Nanobody design against the cyanophage Pam3 baseplate plug gp18 domain-containing protein

Target sequence: MIRIEFDPTNYNQLFSVILDSVEYMFHLSWNNSLSKRGFRESGWELTIYDPVLFDINDFLNSGEAQYDALIQGATKLMPNTQILNNSYFTKLPTGVLFCGDRSPEKGLSDEEYYIGLDNFGVGKRFDLYYTTREEALSL

Starting nanobody, numbered sequentially rather than by an antibody scheme: DVQLVESGGGVVQPGGSLRLSCVASGYTSLILLMGWYRQAPGKEREKVAHINMFGDTNYADSAKGRFTISRDESKNTVYLQMNSLRPEDTAAYYCRAFNIVTERDYWGQGTLVTVSS

All structures and binding effects here are computed predictions, with no experimental measurements behind them.

In terms of predicted binding, I31Q is an improvement over the starting design. I31, in CDR1, has no stable contact with the target. Q31 lies against target N80, F98 and G100 and hydrogen bonds to the backbone of target D101. An amide can pair with the exposed backbone of a strand, which isoleucine cannot, and this probably explains the gain. The candidate becomes the template, the best design so far, on which further substitutions are made.

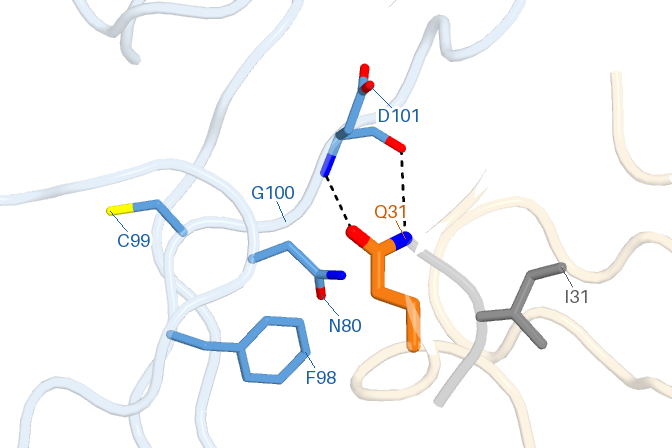
I31Q near target N80, F98, G100 and D101, with the old side chain gray, the new one orange and target residues blue. Each close-up shows one of several predicted models, with close polar atoms joined by dashes; the discussion ignores those that don't recur across predictions.

The predicted binding call for V101L with T102Y is a large loss. In the template's CDR3, V101 sits among target F98, G100, R102 and Y129, and T102 meets target R102 and P104. The candidate cannot be placed on the target with confidence. Both new side chains are larger, so crowding is plausible, though either could be responsible.

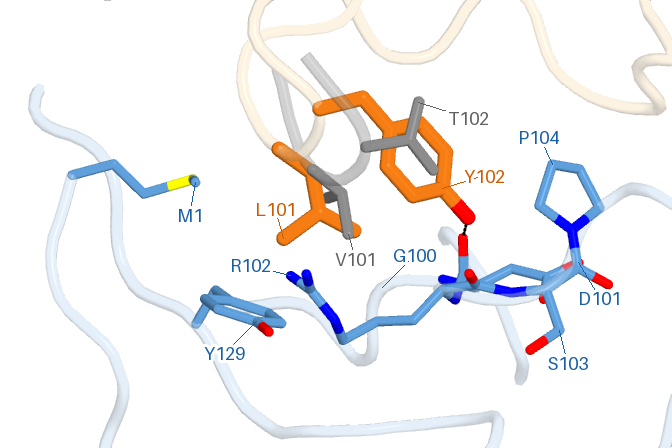
V101L and T102Y near target G100, R102, P104 and Y129.

With L30H and M53L together, modelled binding worsens sharply. Binder L30 covers target N80, T81, V96 and F98, whereas H30 keeps only N80. In CDR2, M53 grazes target V96 and T131, and L53 has no lasting contact. Both positions give up nonpolar contact, and their effects cannot be separated.

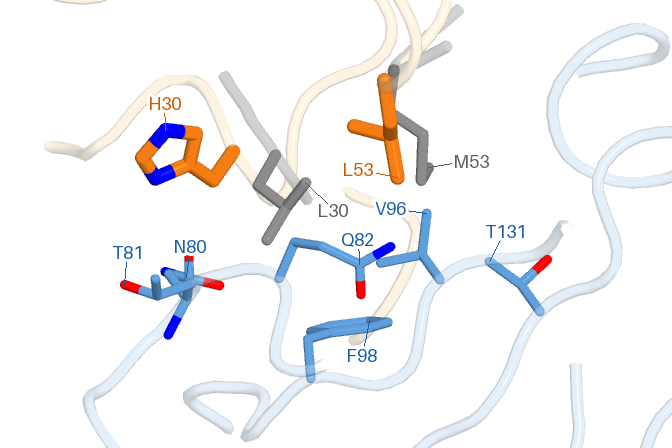
L30H and M53L near target N80, T81, V96, F98 and T131.

Incorporating L33Y is expected to reduce affinity greatly. Leucine and tyrosine at this CDR1 position both rest on L139, the target's last residue. Elsewhere, despite some new contacts, binder N52 leaves target A136, binder T102 leaves target R102, and binder R104 loses its salt bridge to target E105. The bulkier ring may disturb how the neighbouring loops sit.

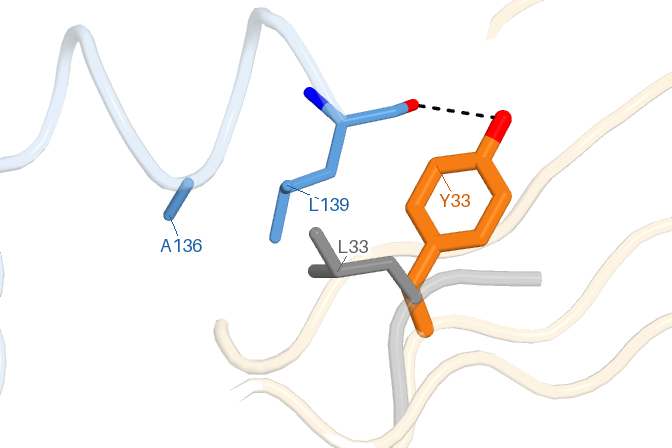
L33Y near target A136 and L139.

For predicted binding, L30S is neither a clear gain nor a loss relative to the template. Serine gives up the leucine's broad contact and only brushes target N80. Meanwhile, binder L33 reaches target L137 and binder R96 reaches target L139, which may compensate. A large hydrophobic side chain seems dispensable at position 30. The template stays as it is.

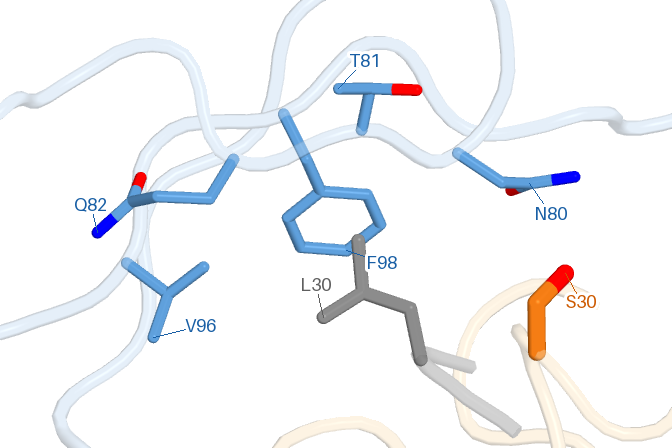
L30S near target N80, T81, V96 and F98.

The computed binding call for L30F with D56N is a loss. F30 keeps target N80 and F98 but not T81 or V96. In CDR2, D56 forms a salt bridge with target R133, while the neutral N56 rests on target L137 instead. Losing the charge pair is a reasonable explanation, but the phenylalanine may also contribute.

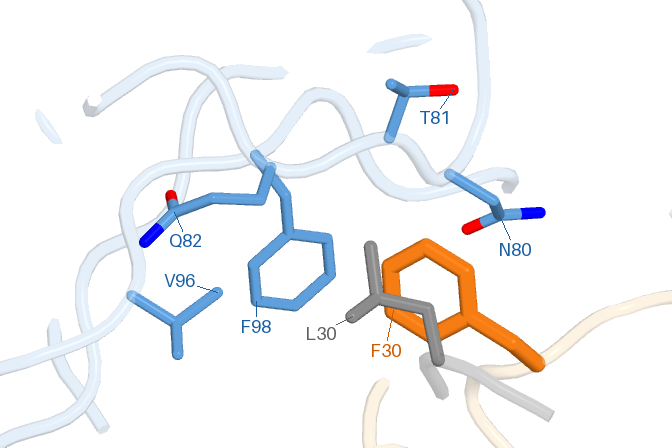
L30F near target N80, T81, V96 and F98.

When Y27F and L30T are combined, predicted binding roughly holds. Binder Y27, in CDR1, touches target P104, and F27 has no persistent contact. T30 trades the leucine's packing for a hydrogen bond to target N80, again suggesting that a small polar residue is tolerated here. Neither substitution is carried forward.

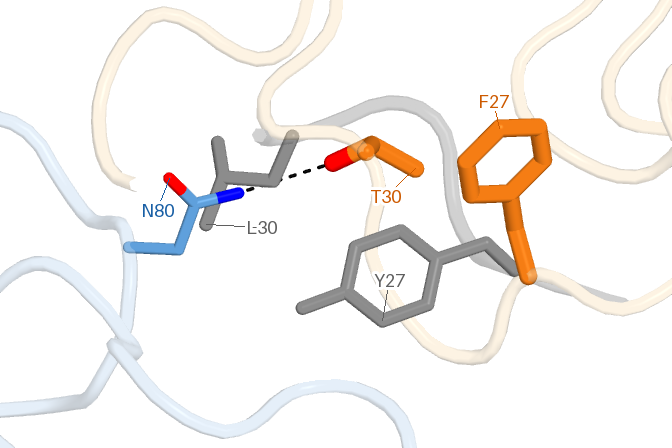
L30T and Y27F with target N80, the old binder overlaid on the new pose.

Incorporating N52L is predicted to boost affinity. In CDR2, N52 touches only target A136, while L52 covers both A136 and L137. These are nonpolar residues on a helix, and leucine probably suits them better than an amide does. The pose also shifts, bringing binder L33 onto target L137 and drawing binder L30 away from target T81 and V96, so the benefit may not be purely local. N52L joins I31Q in the template.

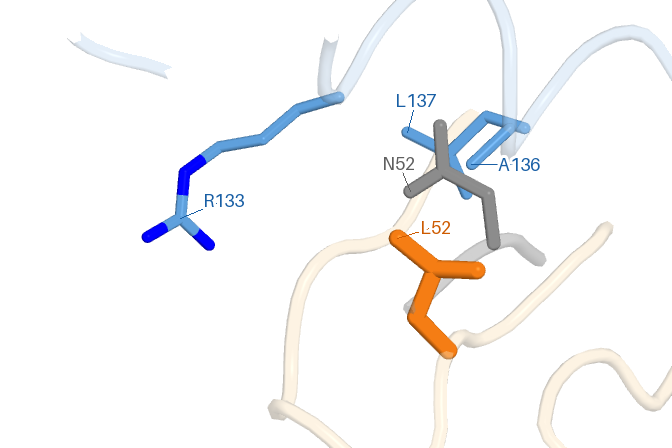
N52L near target R133, A136 and L137.

In modelled binding, S29K is a step backward from the template. S29, in CDR1, only skims target L108, and K29 only skims target N80, finding no salt bridge. Binder Q31 picks up target N80 and F98 as binder L32 loses them. These exchanges do not clearly explain the decline.

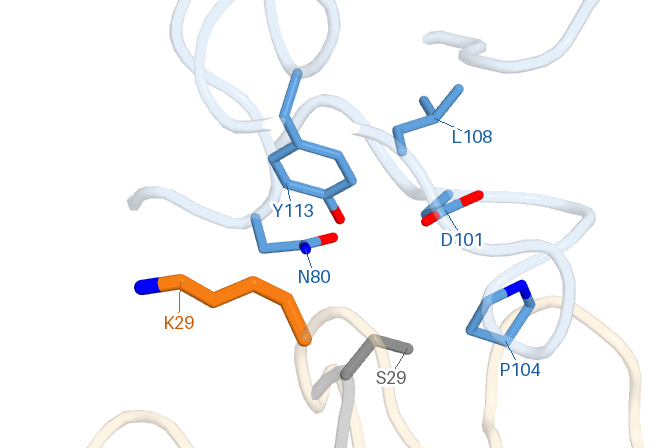
S29K near target N80, D101, L108 and Y113.

The predicted binding call for T28W with N58D is a gain. In CDR1, T28 makes marginal contact with target L108, and W28 makes no consistent contact. In CDR2, asparagine and aspartate at position 58 both lie against target L137. The benefit may be indirect, as the backbone of binder L30 gains a hydrogen bond to target N80 and binder Q31 regains its bond to the backbone of target D101. Neither substitution can be credited alone, and both enter the template.

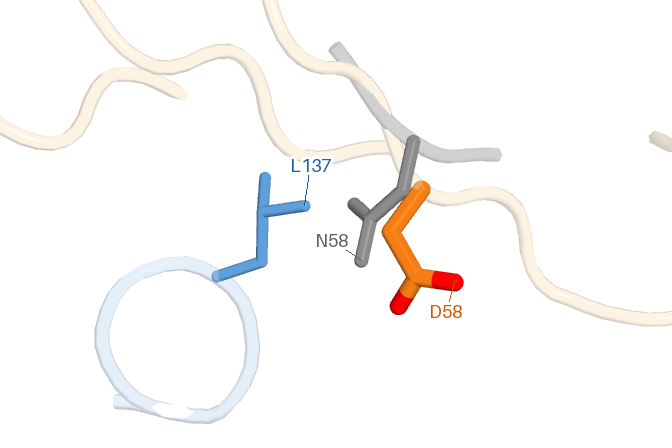
N58D beside target L137.

With Q31I, which restores the starting residue, computed binding worsens markedly. Q31 touches target D101 and hydrogen bonds to its backbone, while I31 again finds no stable partner. Binder L30 also loses target T81, and binder L33 loses target L137. The reversal supports the inference that glutamine helps anchor CDR1.

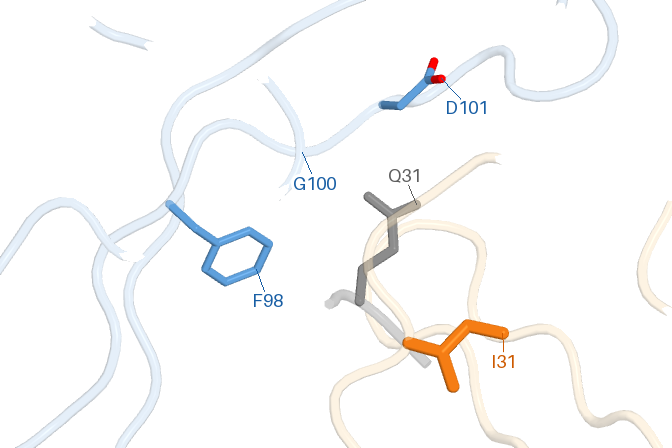
Q31I near target F98, G100 and D101.

Incorporating Y27I and L33M is expected to reduce affinity substantially. I27 lacks the tyrosine's contact with target P104. Binder L33 sits against target L137 and L139, but the more flexible M33 only grazes A136 and L139. The P104 contact was lost earlier without a net penalty, which casts some suspicion on L33M, although this pair does not isolate it.

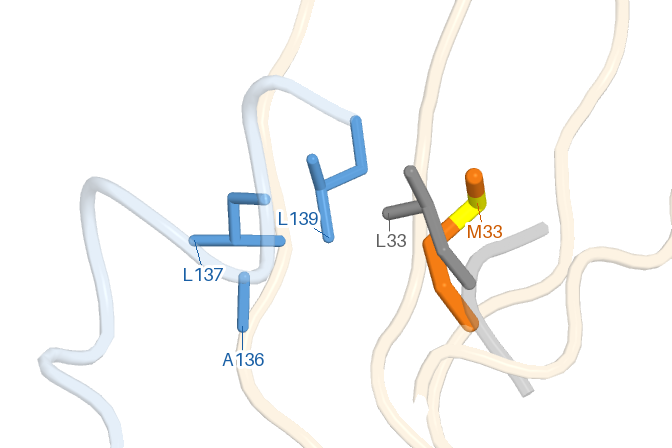
L33M near target A136, L137 and L139.

In terms of predicted binding, Y27F with V101T is a long step backward from the template. F27 keeps target P104 and adds L108. Binder T101 retains target G100, R102 and Y129 and adds D101, but loses the valine's contact with target F98. Binder Q31 also loses its hydrogen bond to target D101. Threonine is about the size of valine, so a hydroxyl in a nonpolar spot is a plausible cause, though Y27F may share the blame.

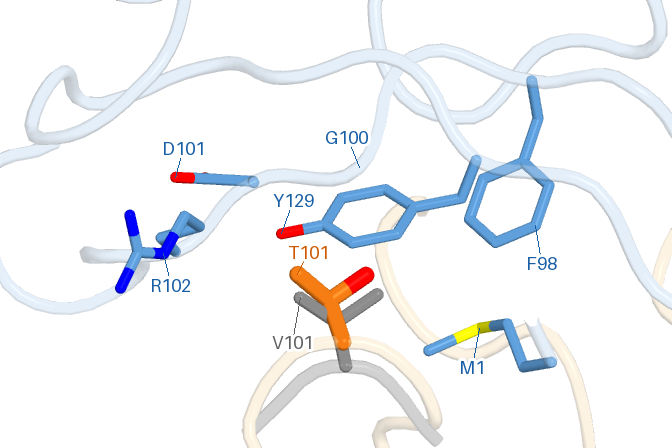
V101T near target F98, G100, D101, R102 and Y129.

The modelled binding call for L52M is a loss. In the current template, L52 contacts target R133, A136 and L137, whereas M52 keeps only the latter two. Methionine is also hydrophobic, so the branched shape of leucine appears to matter.

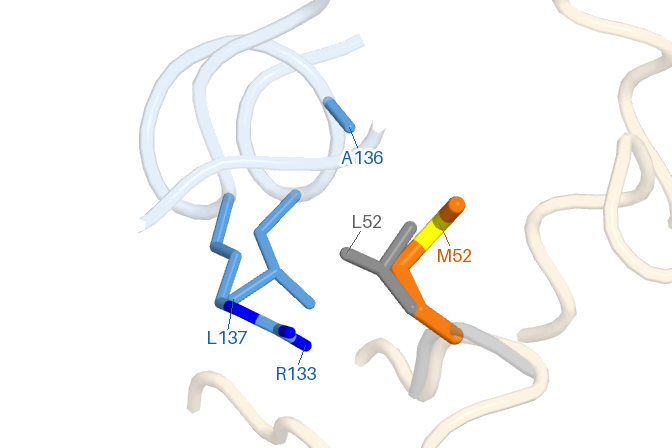
L52M near target R133, A136 and L137.

With L52Y, predicted binding worsens considerably. Y52 likewise keeps target A136 and L137 and loses R133, and a new hydrogen bond from binder S29 to target N80 does not make up the difference. The contacts alone do not show why tyrosine fares worse than methionine, but its rigid ring may be harder to fit against the helix.

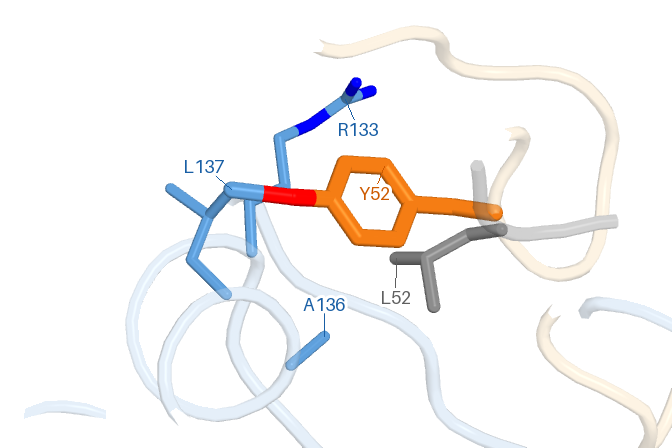
L52Y near target R133, A136 and L137.

The best design overall carries T28W, I31Q, N52L and N58D. It is predicted to bind far better than the starting nanobody, with a confidently modelled interface.

Final sequence: DVQLVESGGGVVQPGGSLRLSCVASGYWSLQLLMGWYRQAPGKEREKVAHILMFGDTDYADSAKGRFTISRDESKNTVYLQMNSLRPEDTAAYYCRAFNIVTERDYWGQGTLVTVSS

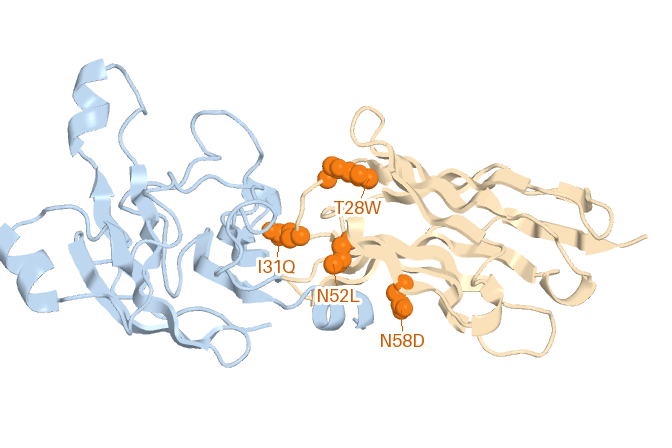
The final complex, with the target pale blue, the binder pale orange and side chains that differ from the start as orange spheres.

The predictions favor a binder that combines compact hydrophobic side chains with a few well-placed polar ones. At the target's C-terminal helix and tail, that means leucine at binder position 52 against R133, A136 and L137, and leucine at position 33 against L137 and L139. Binder D56 supplies a salt bridge to target R133 that appears worth keeping. On the target strand spanning F98 to D101, the models prefer glutamine at binder position 31 to bond with the backbone, and they support retaining the small nonpolar V101 of CDR3 along with its neighbour T102. Binder position 30 accepts leucine or a small polar residue, while W28 and D58 are supported only as a pair.

The predictions argue against tyrosine at binder positions 33 and 52, methionine at 52, isoleucine at 31 and lysine at 29. They also disfavor rings at position 30, methionine at 33, removing the charge at 56, and larger or more polar residues at 101, although each of these appears only alongside another substitution.